# Editing an antibody Fv against a restriction endonuclease

The target is a restriction endonuclease from unclassified Eubacteriales.

Target sequence: MDGREFERFCAMLLQKNGFTKVQLTQASGDQGVDILAEKGGVQYAIQCKCYSSDLGNTPVQEVNAGRMIYGRHVGVVMTNRYFTRGAKEAAAQTNVLLWDRDTMKDFMRNI

Starting Fv, with heavy (HC) and light (LC) chains each numbered sequentially: VH: EVKLVESEGGLVQPGSSMKFSCTASGFNIDGYIMAWVRQVPGKGLEWVANIYPFVDLEDYLDSLKSRFIISRDNAKNILYLQMSSLKSEDTATYYCARYDLLGLLNYWGQGTTLTVSS VL: DIVMTQSQKFMSTSVGDRVSVTCKASQNVGNNLAWYQQKPGQSPKALIYSASKRHSGVPDRFTGSGSGTDFTLTINNVQSEDLAYFCQQTRRRKPTFGGGTKLEIK

Here is the predicted structure of the unmutated complex.
């Protein structure tokens, strides 16, 4: 599975879950942001990670920087895995949400 | 070219078990929602089960949940349907199918027939 | 479960005719409705999604309409190979299908 397939799948999940203006960004080098989306007046910058292990704090730092460059209210790391304590601590100190495997399963229940 | 090929069907007695496989080519099943759908001759389609990519989630038609198991082997690119405690009402053509990214069942195998009869 | 009903099992028609196939949902599905065509001995083929949008490569003689609970597939210029049509709700991830409508070509 390449990362673009995962990103497209995530974009479809967001569309099915009430997000609007869902856009895939250009390939790598887009400031750690894979998807732009909106819901309820909130503008999101989302990084999608399809890994075989749990995610540390690096994606959190990347999407927070990318969120500011794209001028978005909230950053998100979205993954089919879980987050380490370090990732959770980093997110708590920034405007970054962590959408883990359980969150993905909730989104999938609406399709 | 997306291609789905179901294993050979069969005639079995009530109470028997049977397993269908579906070999996929032209795409990797690990990135897509895969499904089994069945059709009784001369009647409509009945969805049987979905298996979802990236997470450990499967859905079943409620009446089949206790007897049917959908699974996949991502390395071999094969989808399975394990059927147990078969009844005459399970007699149908079974299709392996893939959802597209619009959420539409748009890629189907040729179908394989299960007949459950004494 | 959302029950999909196609009240007409068979419809007699002729090549060149215009035919409307109807489908009712037991609950509001918005525009989350698909139509499929099935020829004898073949697997289903997607025609319409989101109630009215034609799938890639589908001729414009196929038109979907409706929303909520009442849906129509209109087939212009019926051809000798237009045989069976099924609706499907796509509102929920556990799909349900209508019983199908078979065109009997005279």

All structures, and all effects of edits on binding, are computed rather than measured.

## Round 1: phenylalanine in place of HC Tyr52

Phenylalanine in place of HC Tyr52 is predicted to impair binding relative to the starting design, the first baseline. The tyrosine, in CDR-H2, rests against target Met108, whereas the variant cannot be placed reliably. Only a hydroxyl is removed, and the contacts do not explain why it matters.

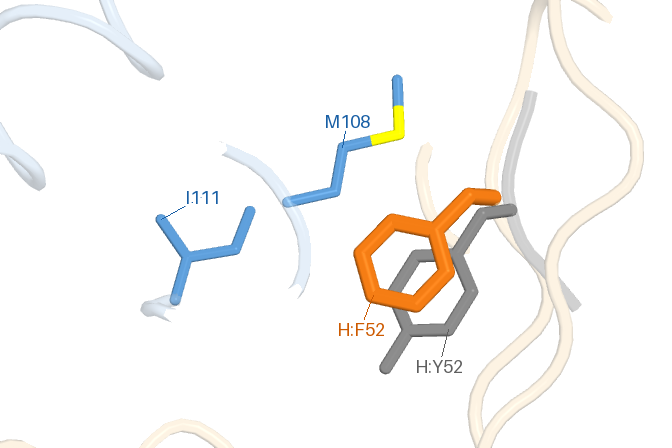
Phenylalanine in place of HC Tyr52, with the old side chain gray, the new one orange, and target Met108 and Ile111 blue. In every panel, a dashed line is a polar contact in that particular model; a bond that most other predictions lack is treated as absent in the text.

## Round 2: phenylalanine in place of HC Pro53

With phenylalanine in place of HC Pro53, the design scores far below the baseline. Proline lies against target Phe9 and restricts the CDR-H2 backbone. The variant has no dependable binding geometry, perhaps because it relaxes that restraint while adding bulk.

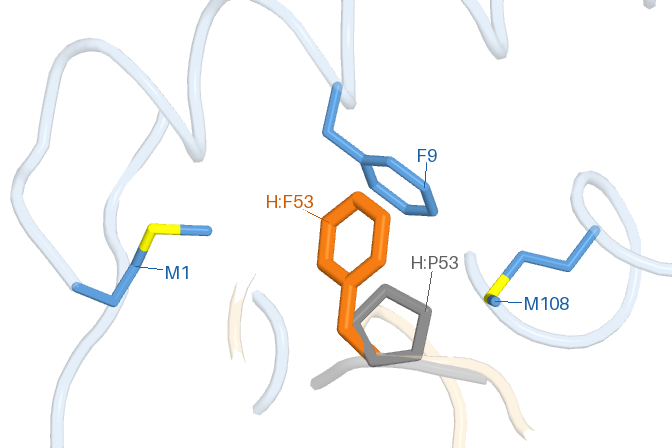
Phenylalanine in place of HC Pro53, overlaid on the baseline pose, with target Met1, Phe9 and Met108.

## Round 3: tryptophan in place of HC Asp56

Tryptophan in place of HC Asp56 greatly reduces predicted binding. This CDR-H2 aspartate forms a salt bridge with target Arg101, which a large neutral ring cannot reproduce. Losing the charge pair is a plausible cause, although the variant's own contacts are uncertain.

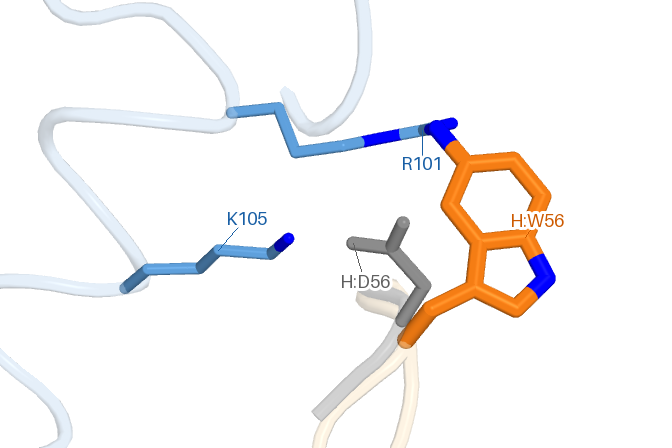
Tryptophan in place of HC Asp56, with target Arg101 and Lys105.

## Round 4: phenylalanine in place of HC Val55

Phenylalanine in place of HC Val55 is predicted to improve binding. Valine at this CDR-H2 position touches target Arg101 and Lys105. Phenylalanine keeps both, reaches target Phe6, Phe9, Asn80, Met104 and Met108, and makes a backbone hydrogen bond to Arg101. The ring appears to fill a largely aromatic and methionine-lined pocket that valine is too short to occupy.

Nearby, the backbone hydrogen bond of HC Phe54 shifts from target Arg101 to Asn80, and HC Tyr52 gains contact with target Ile111. This design becomes the baseline.

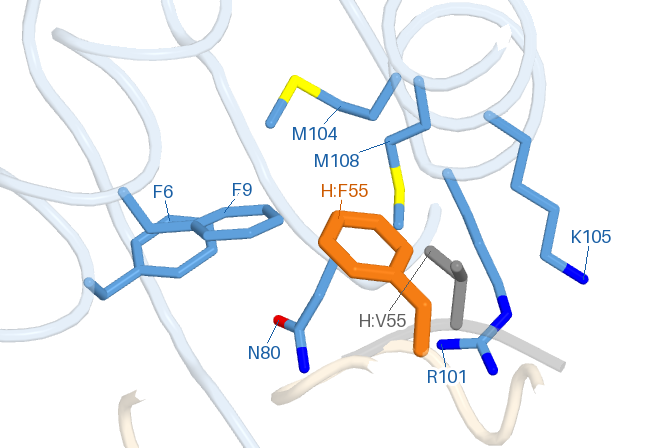
Phenylalanine in place of HC Val55, with target Phe6, Phe9, Asn80, Arg101, Met104, Lys105 and Met108.

## Round 5: lysine in place of HC Gly31, glycine in place of HC Asp56

Lysine in place of HC Gly31, combined with glycine in place of HC Asp56, comes out behind in the prediction. In CDR-H1, Gly31 only grazes target Glu5, while lysine lies against it and forms a salt bridge with target Asp2. Glycine at HC 56, however, gives up the bridge to target Arg101.

HC Tyr52 also loses target Ile111, and HC Phe55 loses target Lys105. These losses may outweigh the new charge pair, but neither edit is tested alone, and neither is kept.

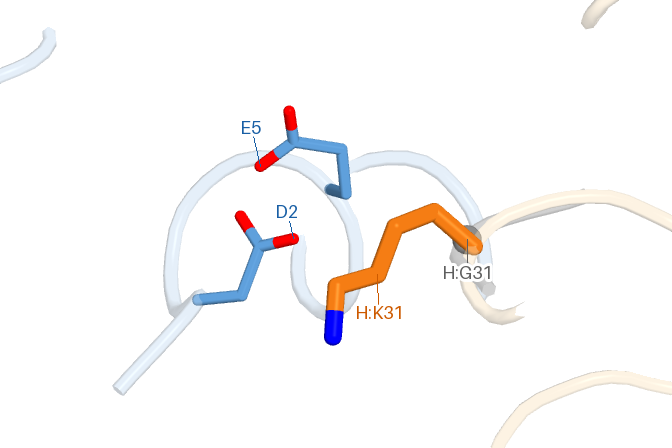
Lysine in place of HC Gly31, with target Asp2 and Glu5.

## Round 6: asparagine in place of HC Phe54

The design with asparagine in place of HC Phe54 ranks far lower. In the baseline, this CDR-H2 ring nestles among target Met1, Glu5, Phe6, Phe9 and Cys50. A small polar amide probably cannot cover that mostly nonpolar surface, and no trustworthy arrangement of the complex emerges.

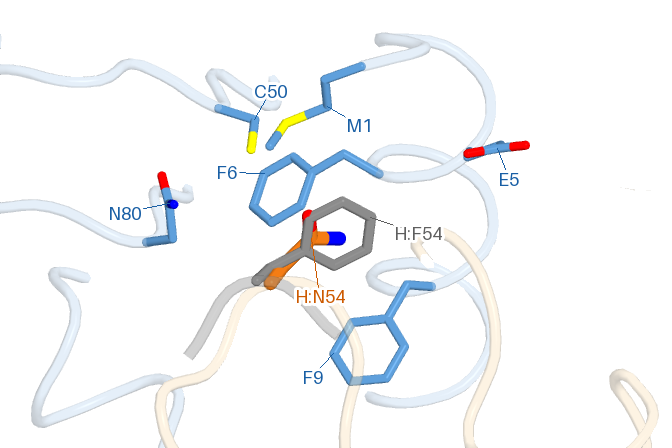
Asparagine in place of HC Phe54, overlaid on the baseline pose, with target Met1, Glu5, Phe6, Phe9, Cys50 and Asn80.

## Round 7: leucine in place of HC Ile33

Predicted binding is sharply reduced by leucine in place of HC Ile33. The CDR-H1 isoleucine sits against target Phe9; leucine loses that contact and merely brushes target Ile111. Because the two are isomers, the result suggests that shape matters here as well as hydrophobicity.

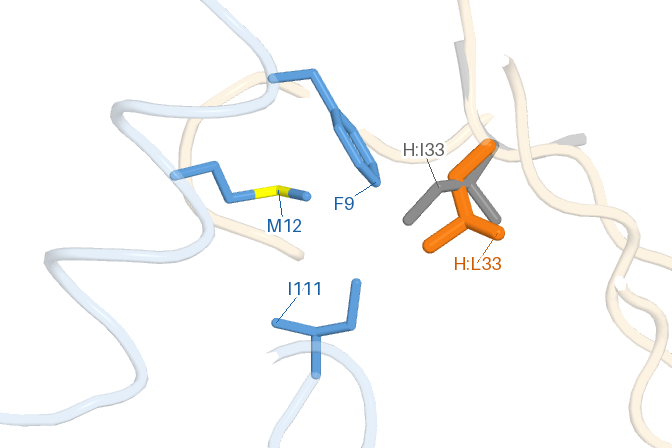
Leucine in place of HC Ile33, with target Phe9, Met12 and Ile111.

## Round 8: isoleucine in place of HC Phe55

Isoleucine in place of HC Phe55 scores far below the baseline. The ring spans the pocket between target Phe6, Phe9, Met104 and Met108, and without it the binder's placement is uncertain. Like the original valine, isoleucine branches close to the backbone and probably lacks the reach and flat face this site favors.

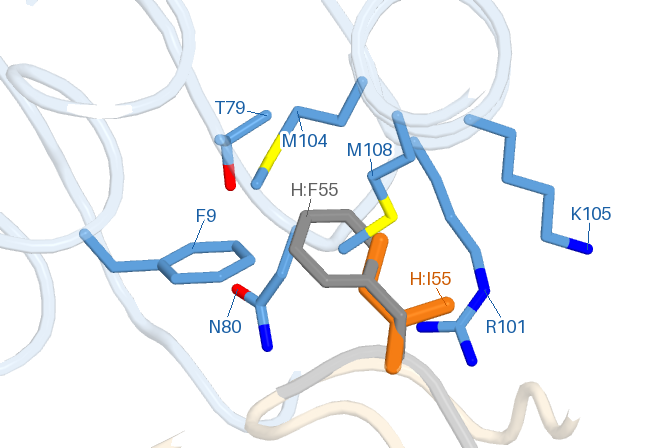
Isoleucine in place of HC Phe55, with target Phe9, Thr79, Asn80, Arg101, Met104, Lys105 and Met108.

## Round 9: tyrosines in place of HC Phe55 and HC Leu101

Tyrosines in place of HC Phe55 and HC Leu101 are together predicted to impair binding severely. In the baseline, Phe55 occupies its pocket and Leu101, in CDR-H3, touches target Arg8. The variant yields no reliable complex. Burying a hydroxyl at HC 55 could be costly, but either edit may be responsible.

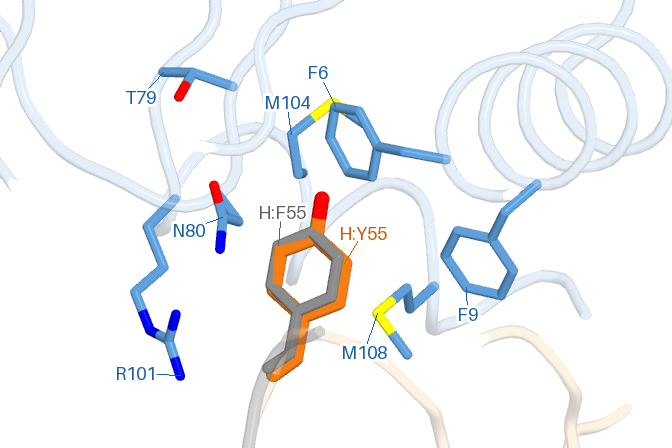
Tyrosine in place of HC Phe55, with target Phe6, Phe9, Thr79, Asn80, Arg101, Met104 and Met108.

## Round 10: valine in place of HC Pro53, leucine in place of LC Arg91

Valine in place of HC Pro53 and leucine in place of LC Arg91 leave the design far behind in the prediction. Proline contacts target Phe9, and the CDR-L3 arginine hydrogen-bonds to target Asn110, which a leucine side chain cannot do. The variant's geometry is unresolved. As in round 2, proline may be needed to shape its loop, though the two effects cannot be separated.

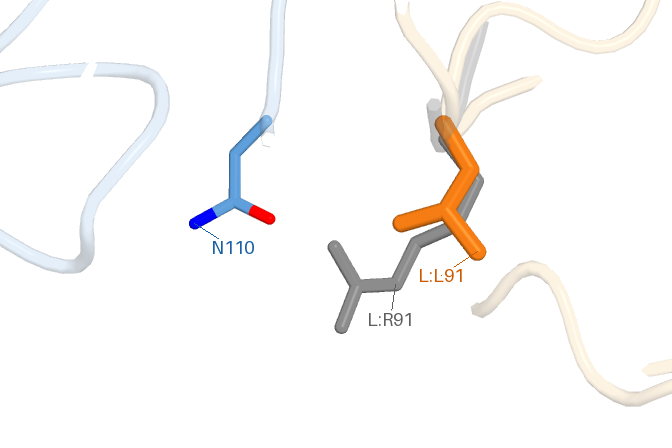
Leucine in place of LC Arg91, overlaid on the baseline pose, with target Asn110.

## Round 11: phenylalanine in place of LC Asn32

With phenylalanine in place of LC Asn32, predicted binding is reduced. The CDR-L1 asparagine scarcely reaches target Lys16, while the ring lies against it, so added contact alone is not enough. A polar partner may suit the lysine's charged tip better.

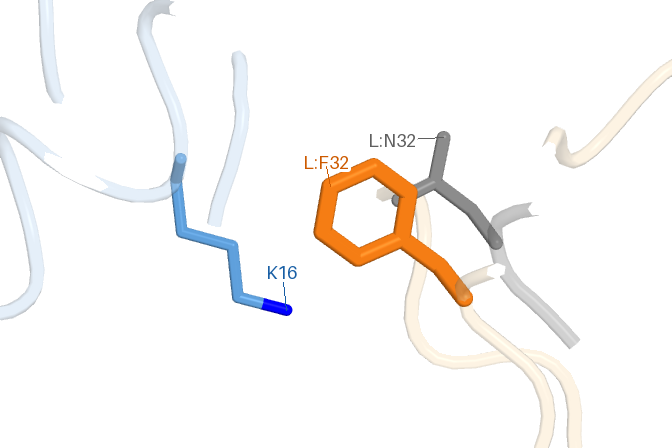
Phenylalanine in place of LC Asn32, with target Lys16.

## Round 12: valine in place of HC Ile33

Valine in place of HC Ile33 ranks far lower than the baseline. It keeps isoleucine's branching but is one carbon smaller, and only skims target Phe9 and Ile111. Taken with the leucine result, this suggests that firm contact with Phe9 takes both the length and the branching of isoleucine.

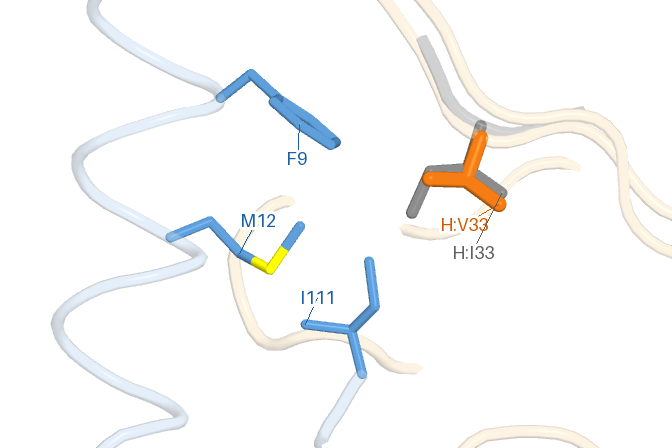
Valine in place of HC Ile33, with target Phe9, Met12 and Ile111.

## Round 13: threonine in place of HC Glu58, phenylalanine in place of HC Leu101

Threonine in place of HC Glu58, together with phenylalanine in place of HC Leu101, greatly improves predicted binding. Neither residue at HC 58, in CDR-H2, makes lasting contact with the target. At HC 101, leucine touches only target Arg8, whereas phenylalanine also covers Glu5 and Phe9 on the same helix.

Elsewhere, HC Phe54 regains its backbone hydrogen bond to target Arg101, HC Leu57 meets target Lys105, and LC Asn32 hydrogen-bonds to target Lys16. The ring offers the more visible explanation, but an indirect contribution from threonine cannot be excluded. Both edits enter the baseline.

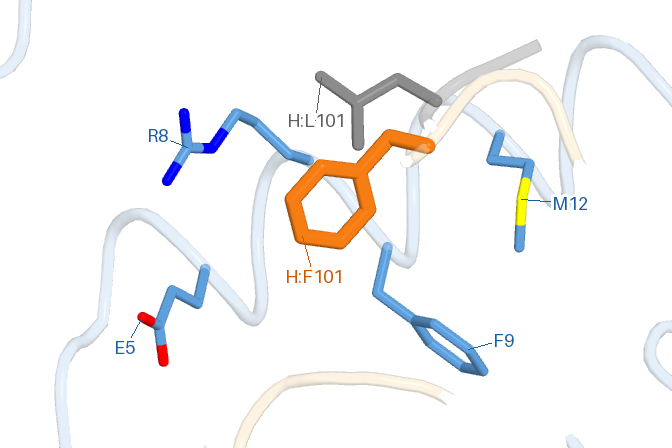
Phenylalanine in place of HC Leu101, with target Glu5, Arg8, Phe9 and Met12.

## Round 14: tyrosine in place of LC Arg92

Tyrosine in place of LC Arg92 scores below the new baseline. The CDR-L3 arginine makes only glancing contact with target Arg109 and Ile111, and tyrosine adds an equally faint touch on Asn110. These contacts do not account for the decline.

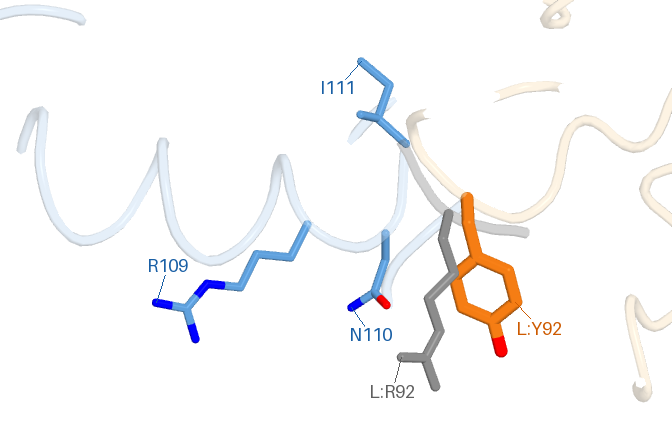
Tyrosine in place of LC Arg92, with target Arg109, Asn110 and Ile111.

## Round 15: leucine in place of HC Gly103

Leucine in place of HC Gly103 comes out ahead in the prediction. The CDR-H3 glycine hardly meets target Met12, while leucine settles against Met12, Lys16 and Ile111. Filling this space with a nonpolar side chain appears to outweigh the loss of a backbone hydrogen bond between LC Thr90 and target Lys16. The edit is kept.

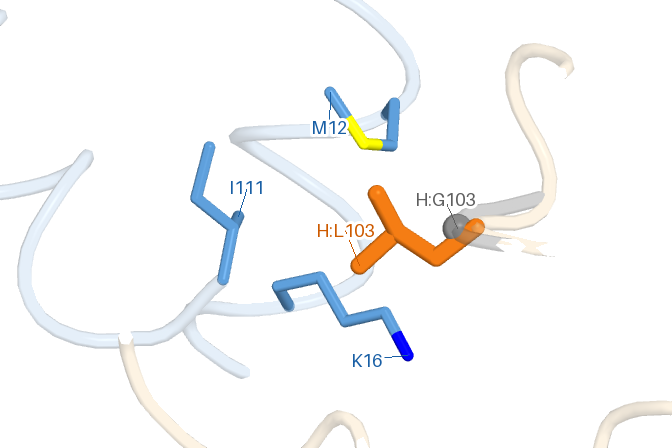
Leucine in place of HC Gly103, with target Met12, Lys16 and Ile111.

## The design with HC Phe55, Thr58, Phe101 and Leu103

The round 15 design is the best overall. It ranks far higher than the start, and its interface is predicted with confidence.

Final sequence: VH: EVKLVESEGGLVQPGSSMKFSCTASGFNIDGYIMAWVRQVPGKGLEWVANIYPFFDLTDYLDSLKSRFIISRDNAKNILYLQMSSLKSEDTATYYCARYDFLLLLNYWGQGTTLTVSS VL: DIVMTQSQKFMSTSVGDRVSVTCKASQNVGNNLAWYQQKPGQSPKALIYSASKRHSGVPDRFTGSGSGTDFTLTINNVQSEDLAYFCQQTRRRKPTFGGGTKLEIK

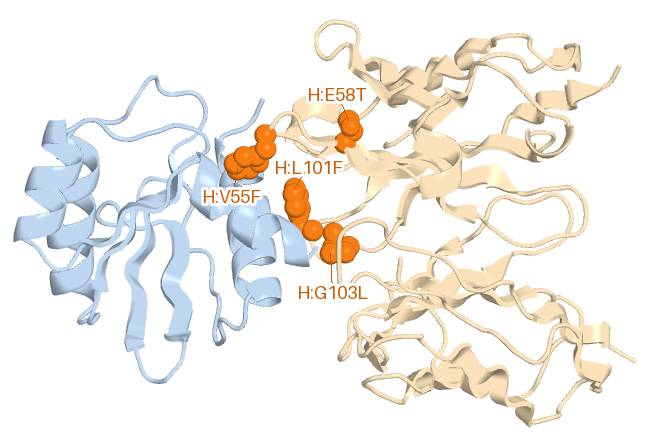
The final complex, with the target pale blue, the binder pale orange, and side chains that differ from the start as orange spheres.

## What this target wants from a binder

The predictions favor a closely fitted nonpolar core around target Phe9. Phenylalanines at HC 54 and 55 carry it, supported by HC Ile33 and Pro53, with HC Tyr52 against target Met108. Leucine at HC 103 extends the core toward target Met12 and Ile111. Phenylalanine at HC 101 is also favored, though tested only alongside HC Thr58.

Around this core, the preferred design keeps polar partners: HC Asp56 for target Arg101, LC Asn32 for target Lys16, and LC Arg91 for target Asn110.

The predictions argue against aromatic replacements at HC 53, HC 56, LC 32 and LC 92, a small polar residue at HC 54, and valine or isoleucine at HC 55. Even conservative edits at HC 33 and 52 fare poorly. Added bulk is favored where it reaches unfilled nonpolar surface and leaves the salt bridge to target Arg101 intact.